# Side-chain replacements in a minibinder against a helix-turn-helix protein

The target is a bacterial helix-turn-helix type 11 domain-containing protein.

Target sequence: MQKIFMTAKEVQDFLEVSKTTAYQLINEMNQELTKLGYRVQRGKVNRQYFIEKYCYGNEVRKEV

Starting binder sequence: MFSRIEKLEAQLIIAEDLLAEAEALRGGREPPEPNPTPPLRPGPLGRRLRRRIRRARSPAELARLERVARSRIASMRDVLDQLRAEEAAAQ

Predicted complex (target, then binder):
């Protein structure tokens, strides 16, 4: 089953950050997503948005 | 230019290769050859994970790094499935 939202634990494990930091980052991402008109869920973040933000990072601008 | 799907596929292959390297080192075996990827580099998180795997000093440390790699692979696969489904629906 595909999971639309990442939990704070998944964010913590993915980024190797503290639990507090994971919730702070989730809150910041959800503030941005709300401004863009997307549904958000407290304490979780859209998985697609998260992966594209962190998997590609600055490397998207350096591809060749 | 690489599509969103192509970029994610490359990052997934990189992560899977890192997991295989960590598993081989923890088992005392020679790491397998990396799979071919498009000419895309690992991002900062991937580069750091690779460095930690190659510098790991204990099986316990390698096991922790395997868990990180598996978590990343699972999330990337979920998103890749979503992107492929969205692309198919848009056709």
């Amino acid at each position: 089953m595909q999971k639309i939202f990442m939990t704070a634990k998944e964010v913590q494990d993915f980024l190797e950050v503290s639990k507090t930091t994971a919730y702070q980052l989730i809150n910041e991402m959800n503030q941005e997503l709300t401004k863009l008109g997307y549904r958000v869920q407290r304490g979780k973040v859209n998985r697609q948005y998260f992966i594209e933000k962190y998997c590609y990072g600055n490397e998207v601008r350096k591809e060749v | 230019m690489f599509s969103r799907i192509e970029k994610l596929e490359a990052q997934l292959i990189i992560a899977e290769d890192l997991l295989a390297e960590a598993e081989a080192l923890r088992g005392g075996r020679e790491p397998p050859e990396p799979n071919p990827t498009p000419p895309l580099r690992p991002g900062p998180l991937g580069r750091r994970l690779r460095r930690r795997i190659r510098r790991a000093r204990s099986p316990a440390e390698l096991a922790r790094l395997e868990r990180v790699a598996r978590s990343r692979i699972a999330s990337m696969r979920d998103v890749l499935d979503q992107l492929r489904a969205e692309e198919a629906a848009a056709q």

Nothing here is measured in an experiment; all structures and effects on binding are computational predictions.

1. What happens when the starting binder, our first reference, receives Q11K/R47P/D81T, one replacement in each helix? The calculation strongly disfavors this candidate. In the reference, binder Q11, R47 and D81 only graze target C55, E59 and Q2, respectively, and the candidate has no reliably modelled position on the target. Such light contacts do not explain the loss. Proline may disrupt helix 2, but its effect cannot be separated from the others.

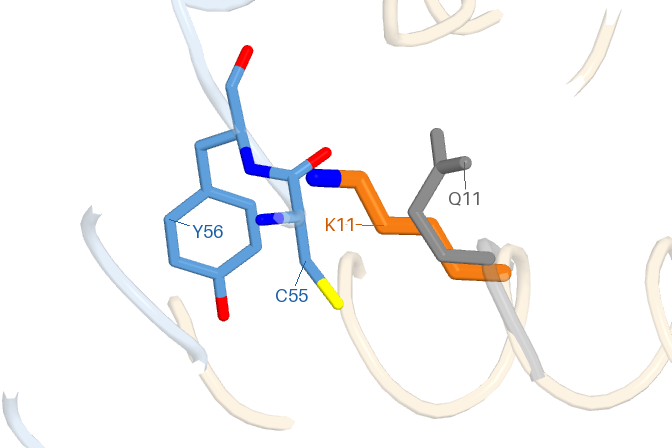
Q11K near target C55 and Y56, overlaid on the reference pose, with the old side chain in gray, the new one in orange and target residues in blue. Throughout, dashed lines are the polar contacts of just the one model drawn; a bond that most other predictions lack is treated as absent in the text.

2. How does D78S, in binder helix 3, compare with the reference? It is computed to be unfavorable. Binder D78 brushes target Q2, K3 and R47, whereas the serine candidate cannot be placed with confidence. The aspartate's negative charge may attract the nearby lysine and arginine even without a steady salt bridge, which a neutral serine cannot do.

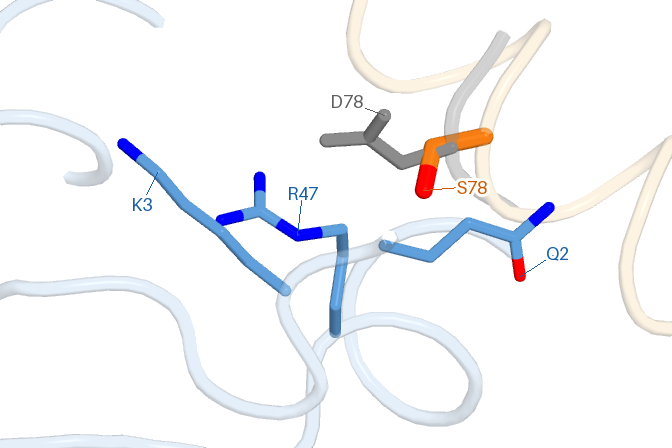
D78S beside target Q2, K3 and R47.

3. What does L8D do in binder helix 1? The replacement is predicted to be damaging. Binder L8 rests against target Y56, and with aspartate the bound arrangement becomes uncertain. Leucine probably suits this aromatic surface because it is nonpolar, while a carboxylate would have to shed water with little in return.

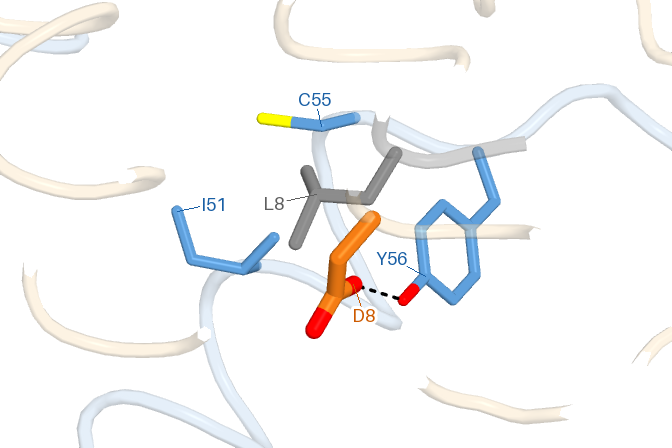
L8D with target I51, C55 and Y56.

4. What follows from R72D in binder helix 3? It is computed to be highly unfavorable. Binder R72 lies against target F14, hydrogen-bonds to that residue's backbone and forms a salt bridge with target E16. No dependable complex emerges for the candidate. Aspartate is short and lacks arginine's hydrogen-bond donors, and its charge would be expected to repel target E16.

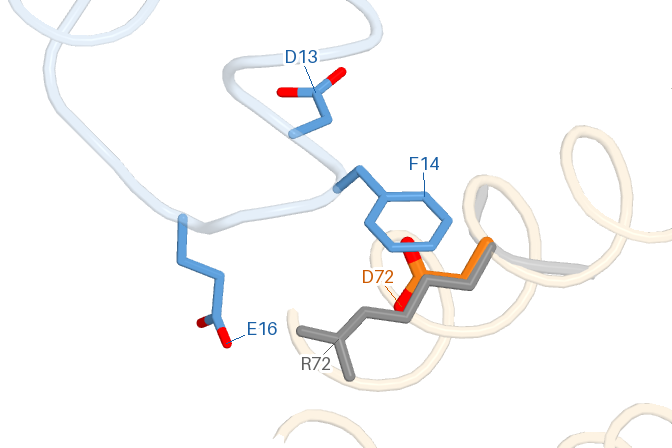
R72D overlaid on the reference pose, near target D13, F14 and E16.

5. How does the binder fare with V68Y/D78S/L83K, all in helix 3? The combination is predicted to be very damaging. Binder V68 packs against target E16, D78 makes the light contacts already described, and L83 skims target Q48 and E52. The candidate's own contacts are too uncertain to read. D78S alone costs less, so the bulky tyrosine, the new lysine or both probably add to the harm.

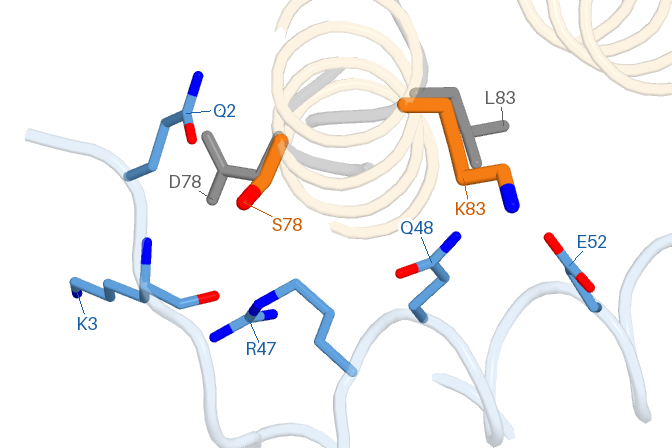
L83K and D78S overlaid on the reference pose, with target Q2, K3, R47, Q48 and E52.

6. What is the effect of S75Y in binder helix 3? This candidate is disfavored by the calculation. Binder S75 sits against target F14 and hydrogen-bonds to target R47, while the tyrosine version finds no convincing placement. A large aromatic ring may simply not fit where the helix passes so close to the target.

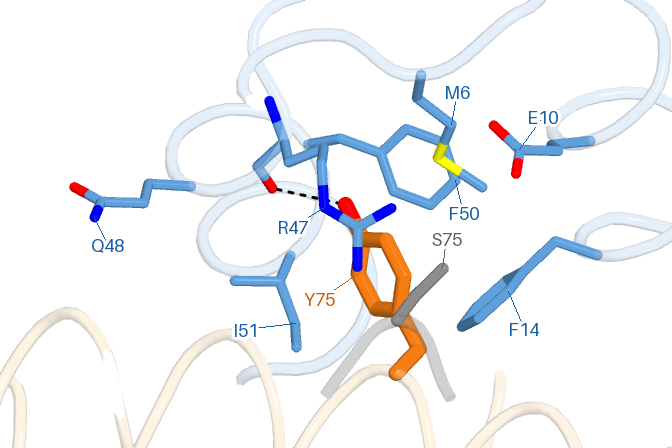
S75Y among target residues including F14, R47, F50 and I51.

7. And what is the effect of S75N at the same position? It is favored by the calculation, and this candidate becomes the reference. Like serine, binder N75 packs against target F14 and hydrogen-bonds to target R47, so the contacts alone do not explain the gain. Asparagine is polar and much smaller than tyrosine, and it may make the same interactions with better geometry in this setting.

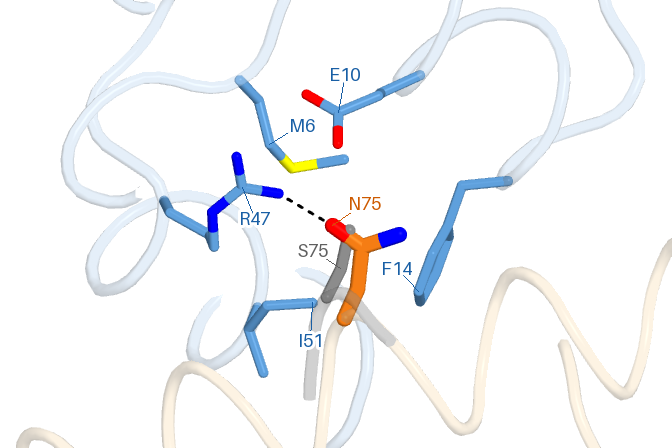
S75N with target M6, E10, F14, R47 and I51.

8. With N75 carried forward, what comes of R4V/K7A/L45H in binder helices 1 and 2? The result is computed to be very unfavorable. In the reference, binder R4 forms a salt bridge with target E52 and a backbone hydrogen bond to target Y56. Binder K7 leans on that same tyrosine, and L45 nestles against target F14, L15 and Y54. The candidate yields no trustworthy complex. Losing the salt bridge, trimming the lysine and putting a polar ring on a hydrophobic patch could each contribute.

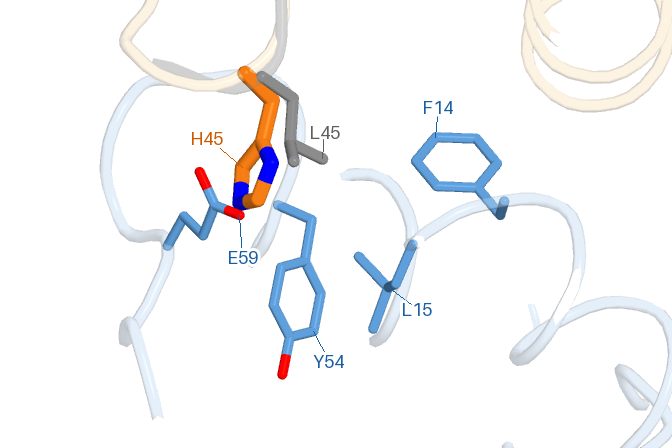
L45H overlaid on the reference pose, near target F14, L15, Y54 and E59.

9. How does K7L, in binder helix 1, perform? The calculation strongly disfavors it. Binder K7 lies along target Y56, but where the leucine candidate would sit is unclear. Lysine can lay its flexible carbon chain across a ring while keeping its charged tip in water. Leucine is shorter, branched and neutral, so the result suggests that hydrophobicity alone is not enough here.

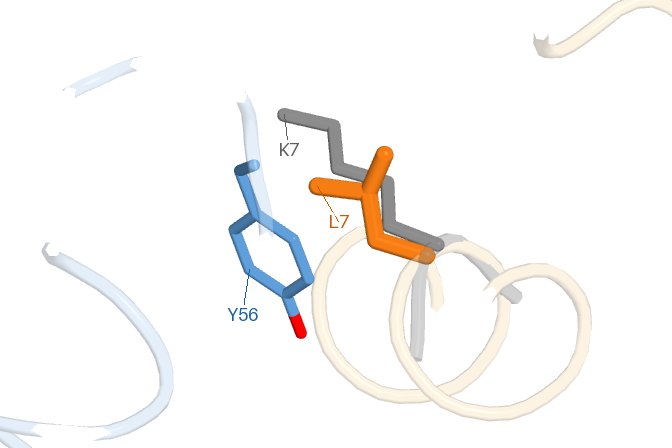
K7L overlaid on the reference pose, beside target Y56.

10. What about R4I/Q82L/L83S, in binder helices 1 and 3? Together they are predicted to be severely damaging. In the reference, binder R4 pairs with target E52, Q82 hydrogen-bonds to target Q48 and the backbone of target K3, and L83 makes only glancing contact. The new complex cannot be modelled reliably. Isoleucine and leucine side chains cannot supply those polar interactions, which is a plausible cause, although no single replacement can be blamed.

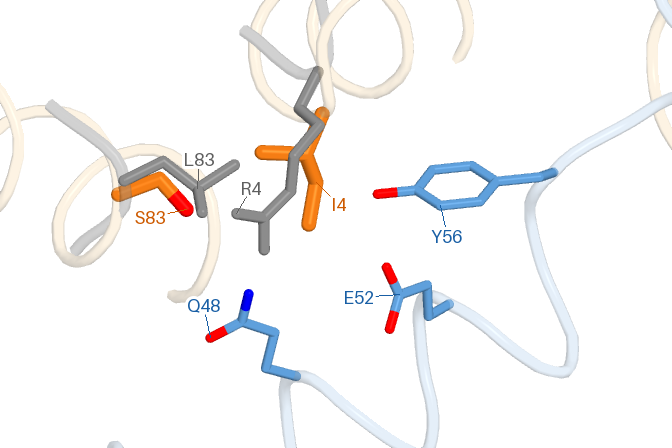
R4I and L83S with target Q48, E52 and Y56.

11. Where does R4T/R48I/R72W, spread over all three binder helices, leave the design? This candidate is heavily disfavored by the calculation. Binder R4 and R72 form salt bridges with target E52 and E16, respectively, while R48 has no persistent contact in the reference. The candidate's placement is unresolved. Removing these arginines may weaken the predicted attraction to the target's acidic residues, and tryptophan may also be hard to accommodate.

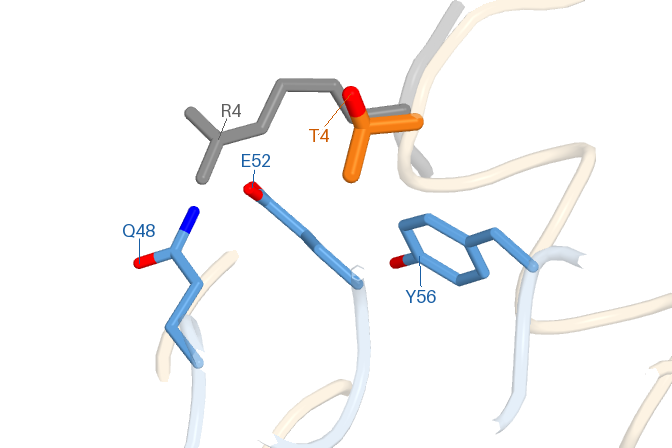
R4T near target Q48, E52 and Y56.

12. What does R72M do in binder helix 3? On this reference, it is computed to be strongly unfavorable. Methionine still packs against target F14, but gives up the hydrogen bond to its backbone and the salt bridge with target E16. Binder V68 also loses contact with E16. Elsewhere, binder Q11 gains packing on target C55, binder L45 forms a backbone-to-backbone hydrogen bond with target Y54, and binder R48 hydrogen-bonds to the backbone of target L15. In this sequence, the gains apparently fail to offset the losses.

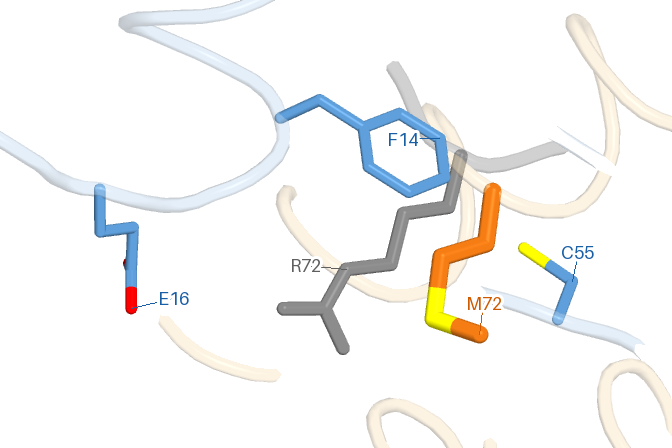
R72M with target F14, E16 and C55.

13. How does D78S behave now that binder helix 3 carries N75? It is predicted to be highly damaging. Binder D78 lightly touches target K3 and R47, and serine again leaves the binding arrangement in doubt. A loss in both backgrounds supports the inference that negative charge here matters more than the sparse contacts suggest.

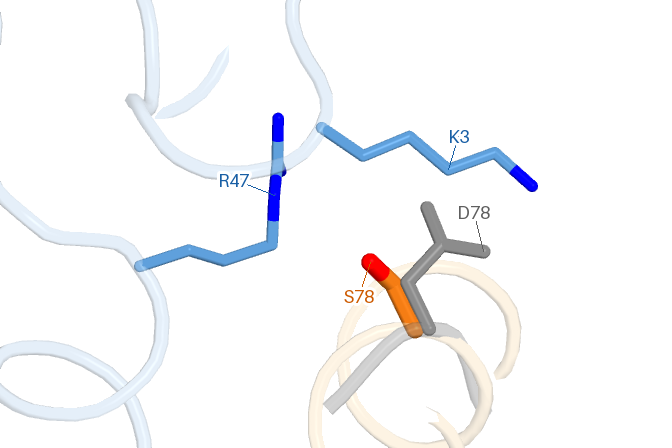
D78S overlaid on the reference pose, near target K3 and R47.

14. What is the result of E86A, near the end of binder helix 3? The calculation disfavors this replacement. Binder E86 hydrogen-bonds to target Q48, whereas alanine makes no lasting contact with the target. A methyl group has neither the reach nor the polar atoms for that bond, whose loss is the likely cause.

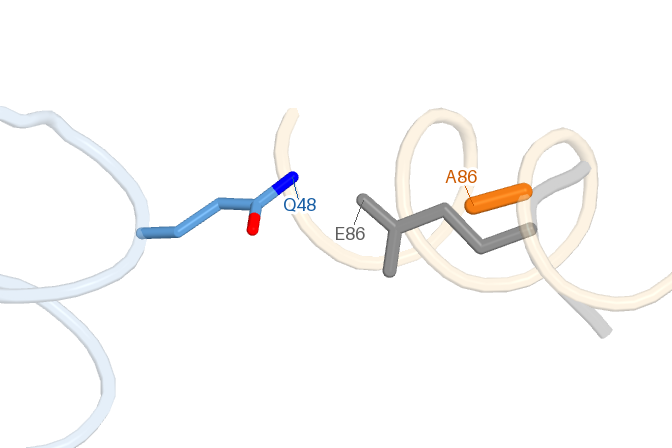
E86A beside target Q48.

15. How does R72M/N75S/E87A, all in binder helix 3, compare with the reference? It is predicted to be advantageous and becomes the new reference. Binder M72 keeps the packing on target F14 without arginine's polar bonds. The restored S75 retains the hydrogen bond to target R47 and packs against target R47 and I51 as well as F14. Binder position 87 has no steady contact before or after. Binder Q11, P44 and L45 gain packing on target C55, Y54 and F50, respectively, while binder V68 leaves target E16 and binder Q82 loses its hydrogen bonds. The contrast with candidate 12 shows that M72 fares very differently with N75S/E87A alongside it. Perhaps the smaller serine, a helical turn from the methionine, lets the helix settle closer, but an indirect contribution from E87A cannot be excluded.

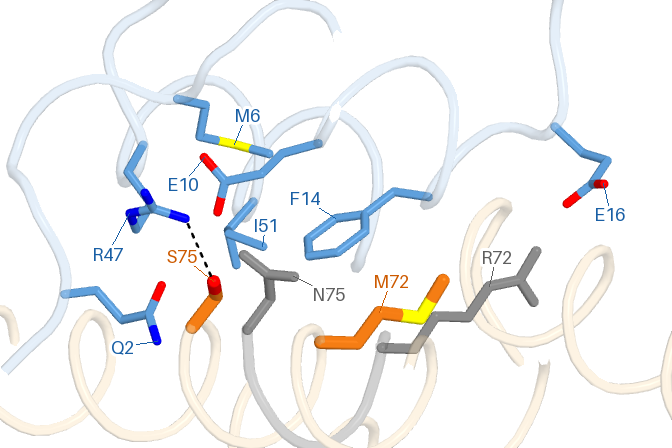
N75S and R72M among target residues including F14, E16, R47 and I51.

16. With those replacements carried forward, what does S71G do in binder helix 3? It is computed to be unfavorable, so the reference stands. Binder S71 packs against target F14, which glycine hardly reaches. A new contact between binder R41 and target N58 apparently does not compensate. Besides leaving the ring less covered, glycine may make the helix less stable.

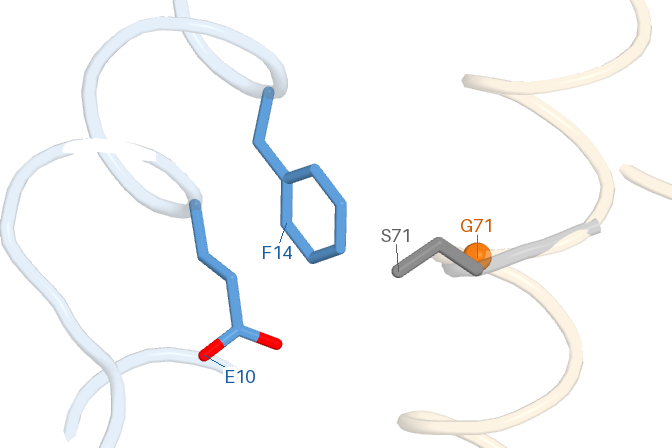
S71G near target E10 and F14.

The best design overall is candidate 15, which the calculation strongly favors over the starting binder and models with a confident interface. Because position 75 returns to serine, its net replacements are R72M/E87A.

Final binder sequence: MFSRIEKLEAQLIIAEDLLAEAEALRGGREPPEPNPTPPLRPGPLGRRLRRRIRRARSPAELARLERVARSMIASMRDVLDQLRAEAAAAQ

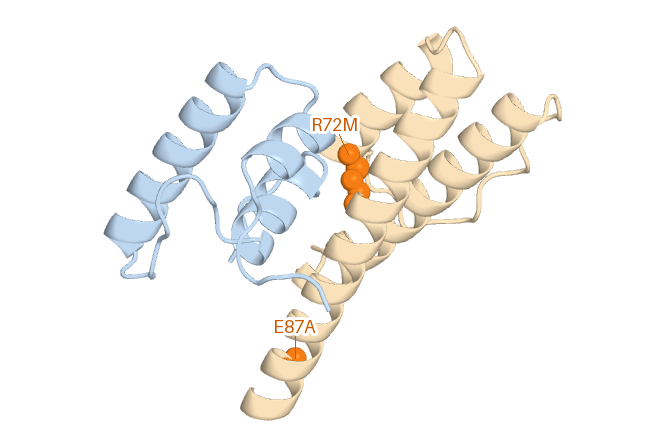
The whole final complex, with the target in pale blue, the binder in pale orange and side chains that differ from the start as orange spheres.

The predictions favor a binder that covers the target's aromatic and hydrophobic surface. Binder L45, S71, M72 and S75 surround target F14, and L45 also reaches target F50, Y54 and C55. Binder K7, L8 and Q11 cover target Y56, with lysine preferred to leucine at 7 and leucine to aspartate at 8. Nonpolar binder M76 and V79 meet target C55 and I51, respectively, and binder R4 pairs with target E52. The case for these last three residues and for L45 rests mainly on modelled contacts, since none is replaced alone.

Along binder helix 3, the predictions favor serine over glycine at 71, a small polar side chain at 75, and aspartate at 78, near the target's basic residues. Glutamate is preferred to alanine at 86, although its hydrogen bond is not among the final contacts. Position 72 suits a long, flexible side chain against target F14, chosen in context: with arginine, N75 is preferred to S75, while methionine is favored only in the company of S75 and A87. The changes to avoid, as computed, are negative charge at 8 or 72, a bulky ring at 75, and combinations that strip polar contacts with nothing in their place.